# Shaping a minibinder to the strands of a sensor kinase

A tyrosine with two binder helices resting against it is the landmark of this site, a surface of strands and loops on a PAS domain-containing sensor histidine kinase from Methylococcaceae.

Target sequence: MKMESQEGIWVTDTDWVIFKVNQAFTHITGFSTAEALGQTPNLLRSERHDQGFYAALWHNVNTTGAWQGEIWNRRKNGEDYPAWTSITAVYGDDGAVIYYVGMQSDISQQKTAAAPIEQGLS

Starting minibinder, 86 residues: MTKAEFIRELFSSVFKKIRSGEIRNSDDLLRYIEESVDDYFERNIYGEDGEEVDEQKASLKEIFADLLGLNLEDILEKYKKKRKKQ

Computed backbone of the complex, before any changes:
Amino acid sequence: MKMESQEGIWVTDTDWVIFKVNQAFTHITGFSTAEALGQTPNLLRSERHDQGFYAALWHNVNTTGAWQGEIWNRRKNGEDYPAWTSITAVYGDDGAVIYYVGMQSDISQQKTAAAPIEQGLS
Amino acid sequence: MTKAEFIRELFSSVFKKIRSGEIRNSDDLLRYIEESVDDYFERNIYGEDGEEVDEQKASLKEIFADLLGLNLEDILEKYKKKRKKQ
């Protein structure tokens, strides 16, 4: 991971409602804190994944407490971007989920730099 | 260890320390968060020293402090009552 990239963080309650984001989230996504609060992470949904992809993701988080992988998100300006994403459930002292935390790294620059074959062969 | 895994582990550790009485107030909590985040980056983030790393640490410390601080007094009161009854 490059030194200049930061991870965007969102935190939700147990209903998946965002109540906290960091500055990197606002820079990566283009949504202000005020625009993101009260939404769900579906705010970032792109058309690149079908309903089955999201259903499987939520199932894994609800059953194992975590999910990790590449998600194509959409910024406020409409641009799709690939993000390496980690989503984890956070448990309280009684073992119940109290928050969901998502962390994402915008890997669009890495993909441009790391995929010269696709650009060079054409 | 990913940062998301670290967040989950830190919450578990904070609750353990509140139960034991090692964390008794906001100052104890903040000190523990600071030490834990610094240790995480020292052990897990190689070759990425400098101001960007410091901003990442600060961002994570702030998020932890906000998340744990929202419920800290309720949690402390809960375990204060348990220890009193014991």

That tyrosine is target Y99. All structures here were modelled, and every gain, loss or tie in binding was computed rather than measured. Each trial altered the working design, meaning the best so far. Residues belong to the binder unless labelled as the target's.

## Around the tyrosine and along helix 1

Trial 1 combined F11L+F15V+L67F+N71S. In helix 1, F11 had packed against target V90 and Y99, and F15 against target G92, D93 and I98. L67, in helix 3, had touched target V11, F19 and Y99, and both its backbone and loop residue N71 had hydrogen-bonded to that tyrosine. Predicted affinity was far lower. No reliable pose emerged, and no single substitution could be blamed.

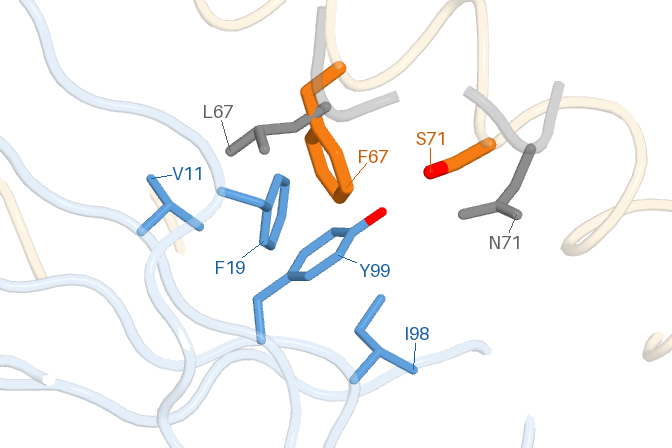
L67F and N71S laid onto the earlier pose near target V11, F19 and Y99, with old side chains gray, new ones orange and target residues blue. The close-ups each come from a single predicted structure, whose polar contacts are dashed; the discussion ignores those that don't recur across predictions.

Trial 2 made A4S in helix 1, where alanine had rested on target T88. Predicted affinity rose, and A4S entered the working design. Serine kept that contact and hydrogen-bonded to target S86 and T88, probably because a small hydroxyl suits these hydroxyl-bearing neighbors. Elsewhere, I7 reached target T88, R8 the backbone of target G65, and L60 target M103.

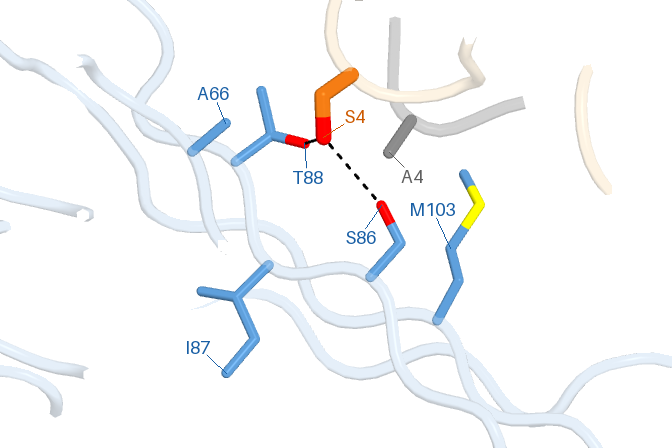
A4S beside target S86, T88 and M103.

## Helix 3 from end to end

In trial 3, E55D shortened an acid that only grazed target Q6. Predicted affinity held level, so the glutamate stayed. Aspartate was just as peripheral.

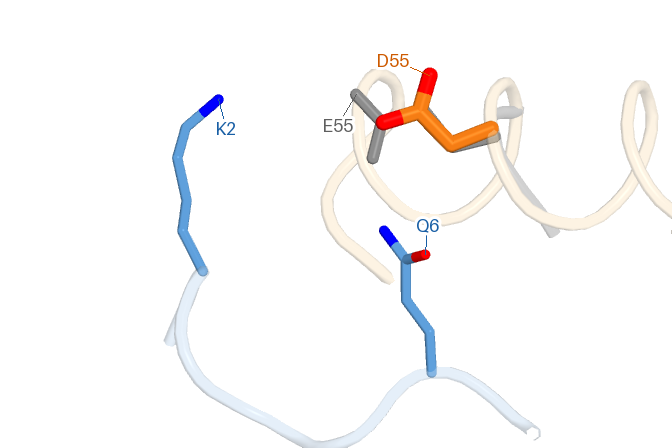
E55D near target K2 and Q6.

Trial 4 tested L67F alone, replacing the leucine set against target V11, F19 and Y99. The variant was far inferior by the score and had no dependable pose. The rigid ring probably fitted poorly where leucine had sat, which could by itself account for trial 1.

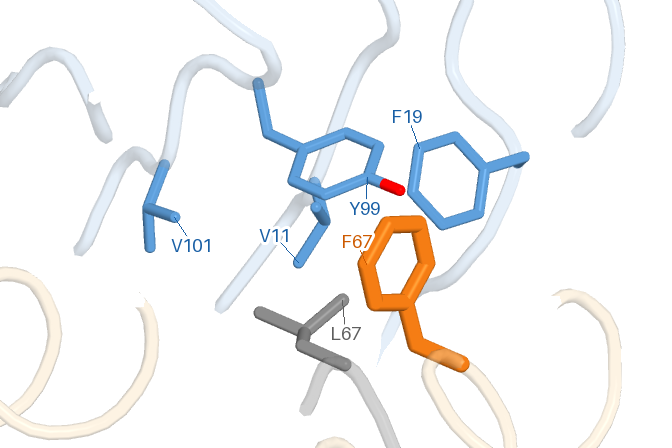
L67F among target V11, F19, Y99 and V101.

Trial 5 paired E51R+E55D. E51 had no lasting target contact, and E55 brushed target Q6. The score was essentially unchanged, and neither substitution was kept. R51 found no partner, while D55 remained marginal.

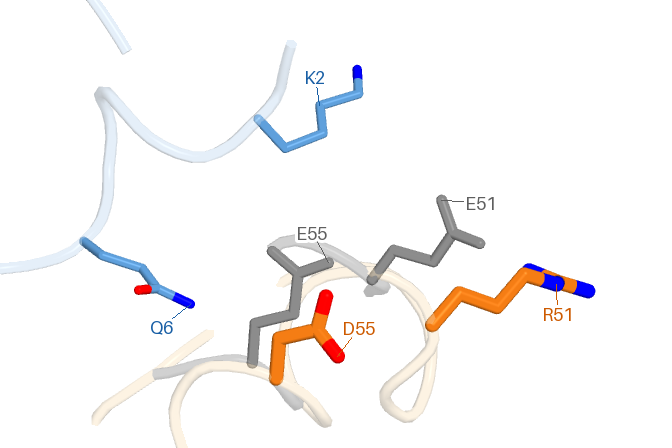
E51R and E55D near target K2 and Q6.

## The arginines of helix 1

Trial 6 introduced R8Q. The arginine had hydrogen-bonded to the backbone of target G65 and packed on target T88 and Y91. This design was superior by the score, and R8Q was carried forward. Glutamine gave up target Y91, kept the other contacts and added a hydrogen bond to the backbone of target A89. Its shorter amide, both donor and acceptor, seemed well matched to exposed backbone.

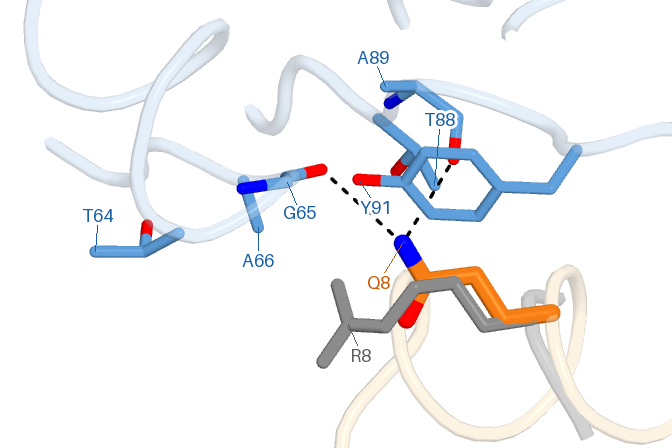
R8Q beside target G65, T88, A89 and Y91.

Trial 7, R19N, replaced an arginine that formed a salt bridge with target D93. Predicted affinity was about the same, and R19 remained. Asparagine made no steady contact, suggesting that the bridge contributed little.

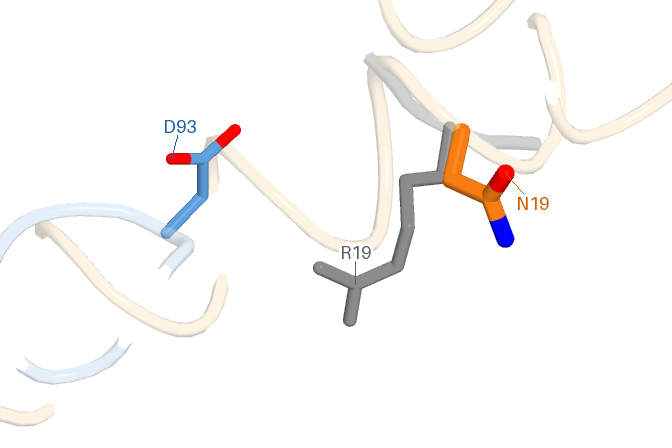
R19N near target D93.

## Helix 3 and the following loop

Trial 8 placed L67W at the leucine touching target V11, F19 and Y99. Predicted affinity fell sharply. Tryptophan still met target F19 and Y99, but lost target V11 and the backbone hydrogen bond, while F15 left target D93. The bulky ring probably kept the binder from seating closely.

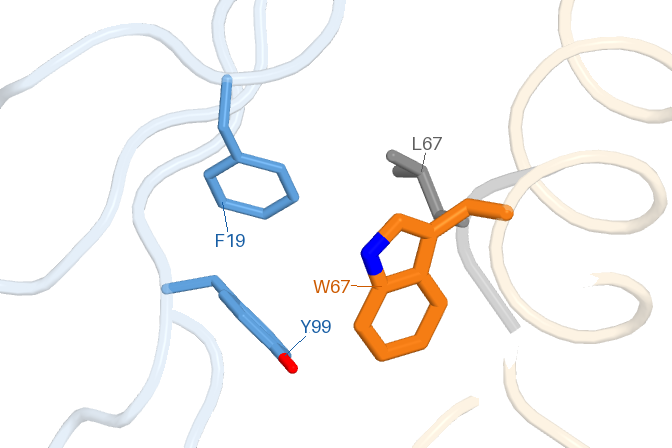
L67W beside target F19 and Y99, with the old binder laid onto the new pose.

Trial 9 joined E62D+L70R. E62, in helix 3, had no stable contact, and loop residue L70 skimmed target F19 and Y99. Predicted affinity was higher, and both joined the working design. D62 lightly touched target K20, and R70 packed on target F19. Arginine can lie well against an aromatic ring, but either substitution could have supplied the gain.

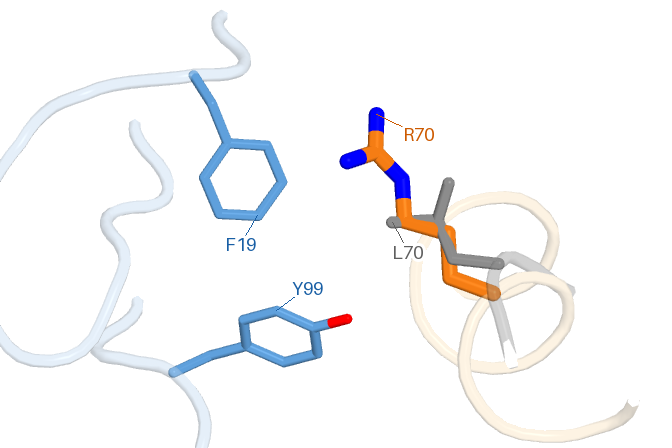
L70R beside target F19 and Y99.

Trial 10 made Q56R in helix 3, where glutamine had packed on target Q6. The result was a tie by the score, and it was not adopted. Arginine merely brushed target S5, Q6 and E7, with no salt bridge.

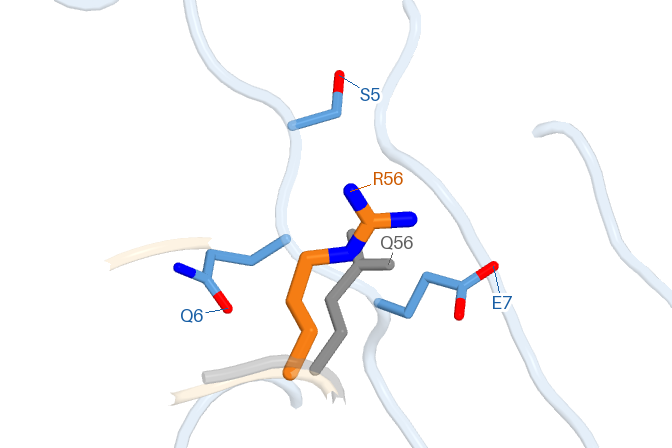
Q56R near target S5, Q6 and E7.

Trial 11, L67R, brought a positive charge to the leucine's place against target V11, F19 and Y99. Predicted affinity was much lower, and the model settled on no trustworthy pose. A long, charged side chain was presumably a poor match for this nonpolar patch.

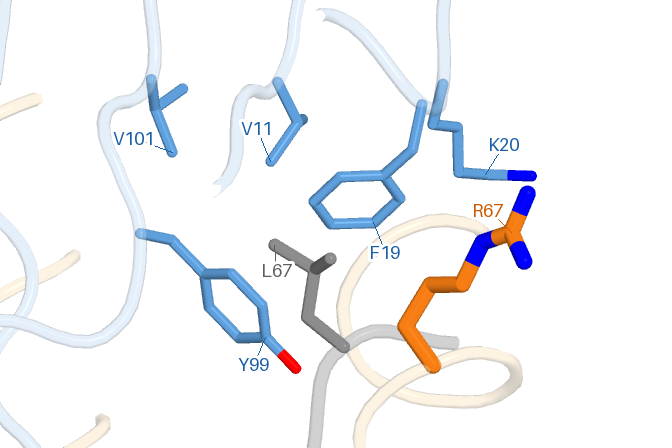
L67R laid onto the earlier pose among target V11, F19, K20 and Y99.

## From the target's N-terminal end to the tyrosine

Trial 12 combined E34D+E48L+Q56R+L60Y. E34 in helix 2 and E48 in a loop had no steady target contacts. In helix 3, Q56 had touched target Q6, and L60 target M103. The combination was superior by the score, and all four were kept.

R56 now formed a salt bridge with target E7 and a hydrogen bond to the backbone of target S5. Y60 hydrogen-bonded to target E7 and packed on target E7, I9 and M103. I7 and F64 gained contact with target M103, and E52 with target S5, while K3 stopped packing on target E7. D34 and L48 made no steady contacts. Since Q56R alone had been neutral, the tyrosine, with its broad ring and polar tip, may have helped directly or by organizing its neighbors, but it was never tested separately.

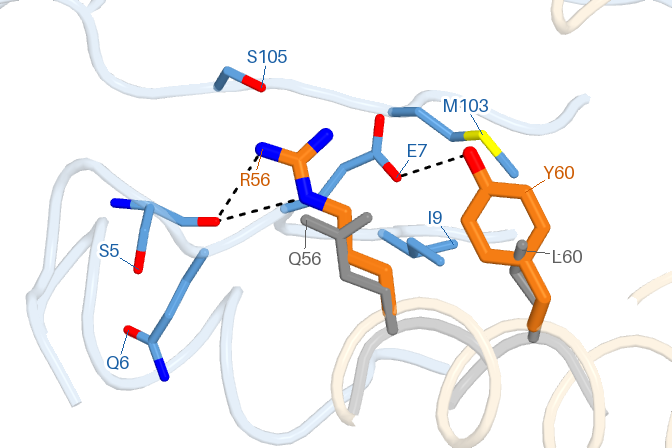
Q56R and L60Y beside target S5, E7, I9 and M103.

Trial 13 tried L67D, exchanging the leucine on target V11, F19 and Y99 for a short acid. Predicted affinity dropped steeply. D67 formed a salt bridge with target K20, and L68 took up packing on target F19 and Y99. D66 lost target K20, and R70 lost target F19. The helix apparently shifted, and the new bridge did not make up for the leucine's fit.

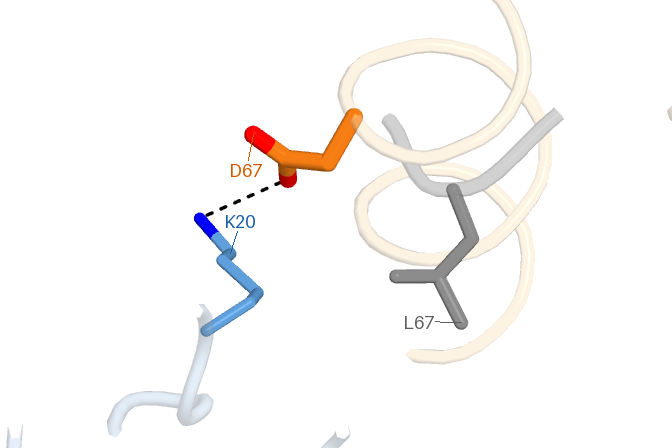
L67D beside target K20, with the old binder laid onto the new pose.

## The binder's periphery and the aromatic patch

Trial 14 made D49S at a loop position with no regular target contact. Predicted affinity was comparable, and D49 stayed. Serine also made none, and although R56 lost its salt bridge with target E7, the loss had no evident cost.

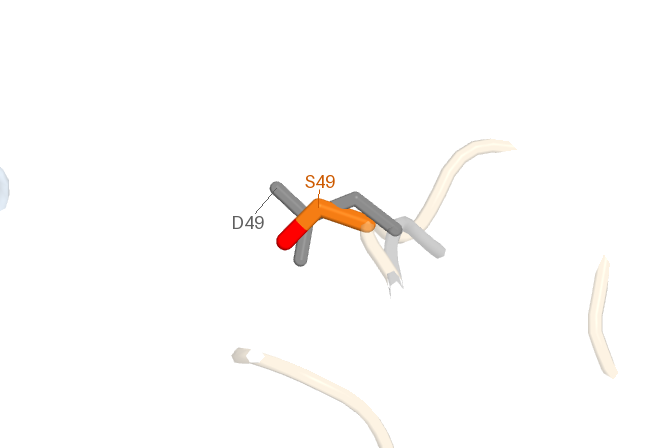
D49S, with no target residue close enough to draw.

Trial 15 combined Y46S+D49S in the same loop, where neither residue had steadily touched the target. The score again held level, and the pair was set aside. Neither serine engaged the target.

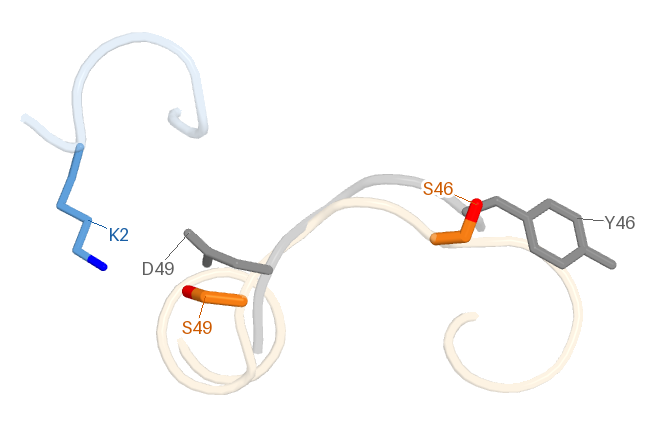
Y46S and D49S, with target K2 nearby.

Trial 16, K85A, trimmed a helix 4 lysine that had no persistent target contact. Predicted affinity scarcely moved, so K85 remained. The alanine likewise lay outside the interface.

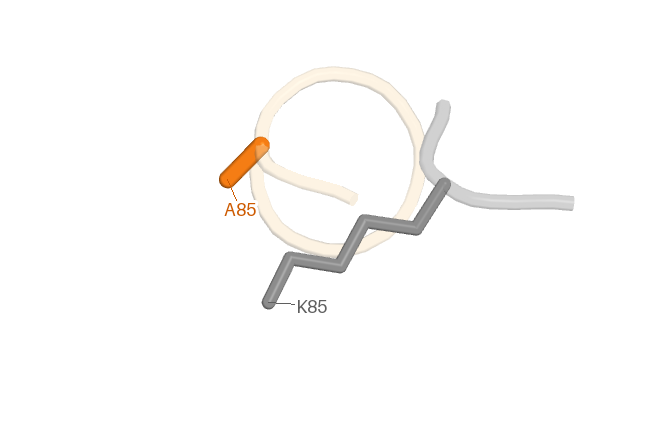
K85A with the old binder laid onto the new pose and no target residue close enough to draw.

Trial 17 paired F11M+L67Y. F11 had packed on target V90 and Y99, and L67 on target V11, F19 and Y99. The variant was markedly inferior by the score, with no convincing pose. The earlier rings at position 67 made tyrosine the likelier cause, though F11M was not isolated.

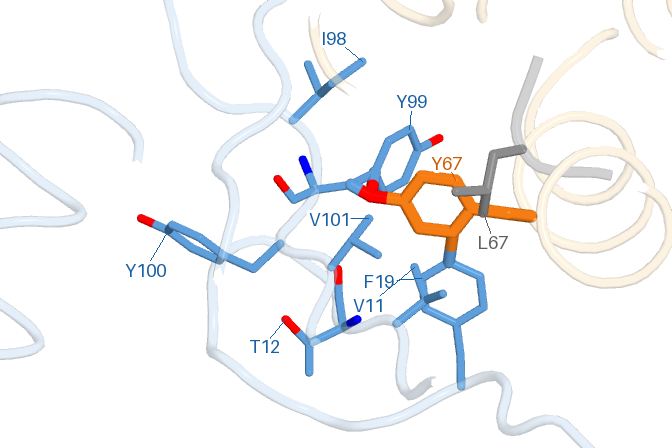
L67Y among target V11, F19, Y99 and V101.

## The interface as a whole

The best design came from trial 12 and carried A4S+R8Q+E34D+E48L+Q56R+L60Y+E62D+L70R. Its predicted affinity was far higher than the starting design's, and its interface was modelled with confidence.

Final sequence: MTKSEFIQELFSSVFKKIRSGEIRNSDDLLRYIDESVDDYFERNIYGLDGEEVDERKASYKDIFADLLGRNLEDILEKYKKKRKKQ

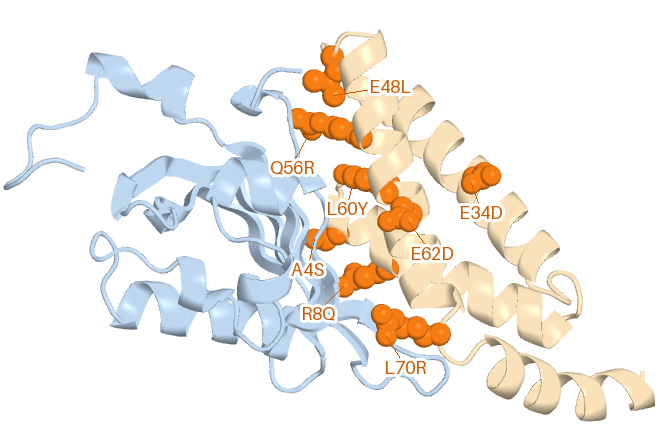
The final complex, with the target pale blue, the binder pale orange and side chains that differ from the start as orange spheres.

The predictions favored a nonpolar center anchored by L67 against target V11, F19 and Y99. F11 on target V90 and Y99, and F15 on the target's G92–D93 loop, accompanied it, though neither was varied alone. Along helix 1, they favored compact polar groups: serine at position 4 for target S86 and T88, and glutamine at position 8 for the backbone of target G65 and A89.

Other preferences emerged only in combinations: Y60 and R56 around target E7, and R70 on target F19 together with D62, which in the final model joined D66 in salt bridges to target K20. Changes at positions 19, 46, 49, 51, 55 and 85 made little predicted difference. Above all, the predictions favored keeping aromatic rings and charges out of position 67, where nothing tried came close to leucine.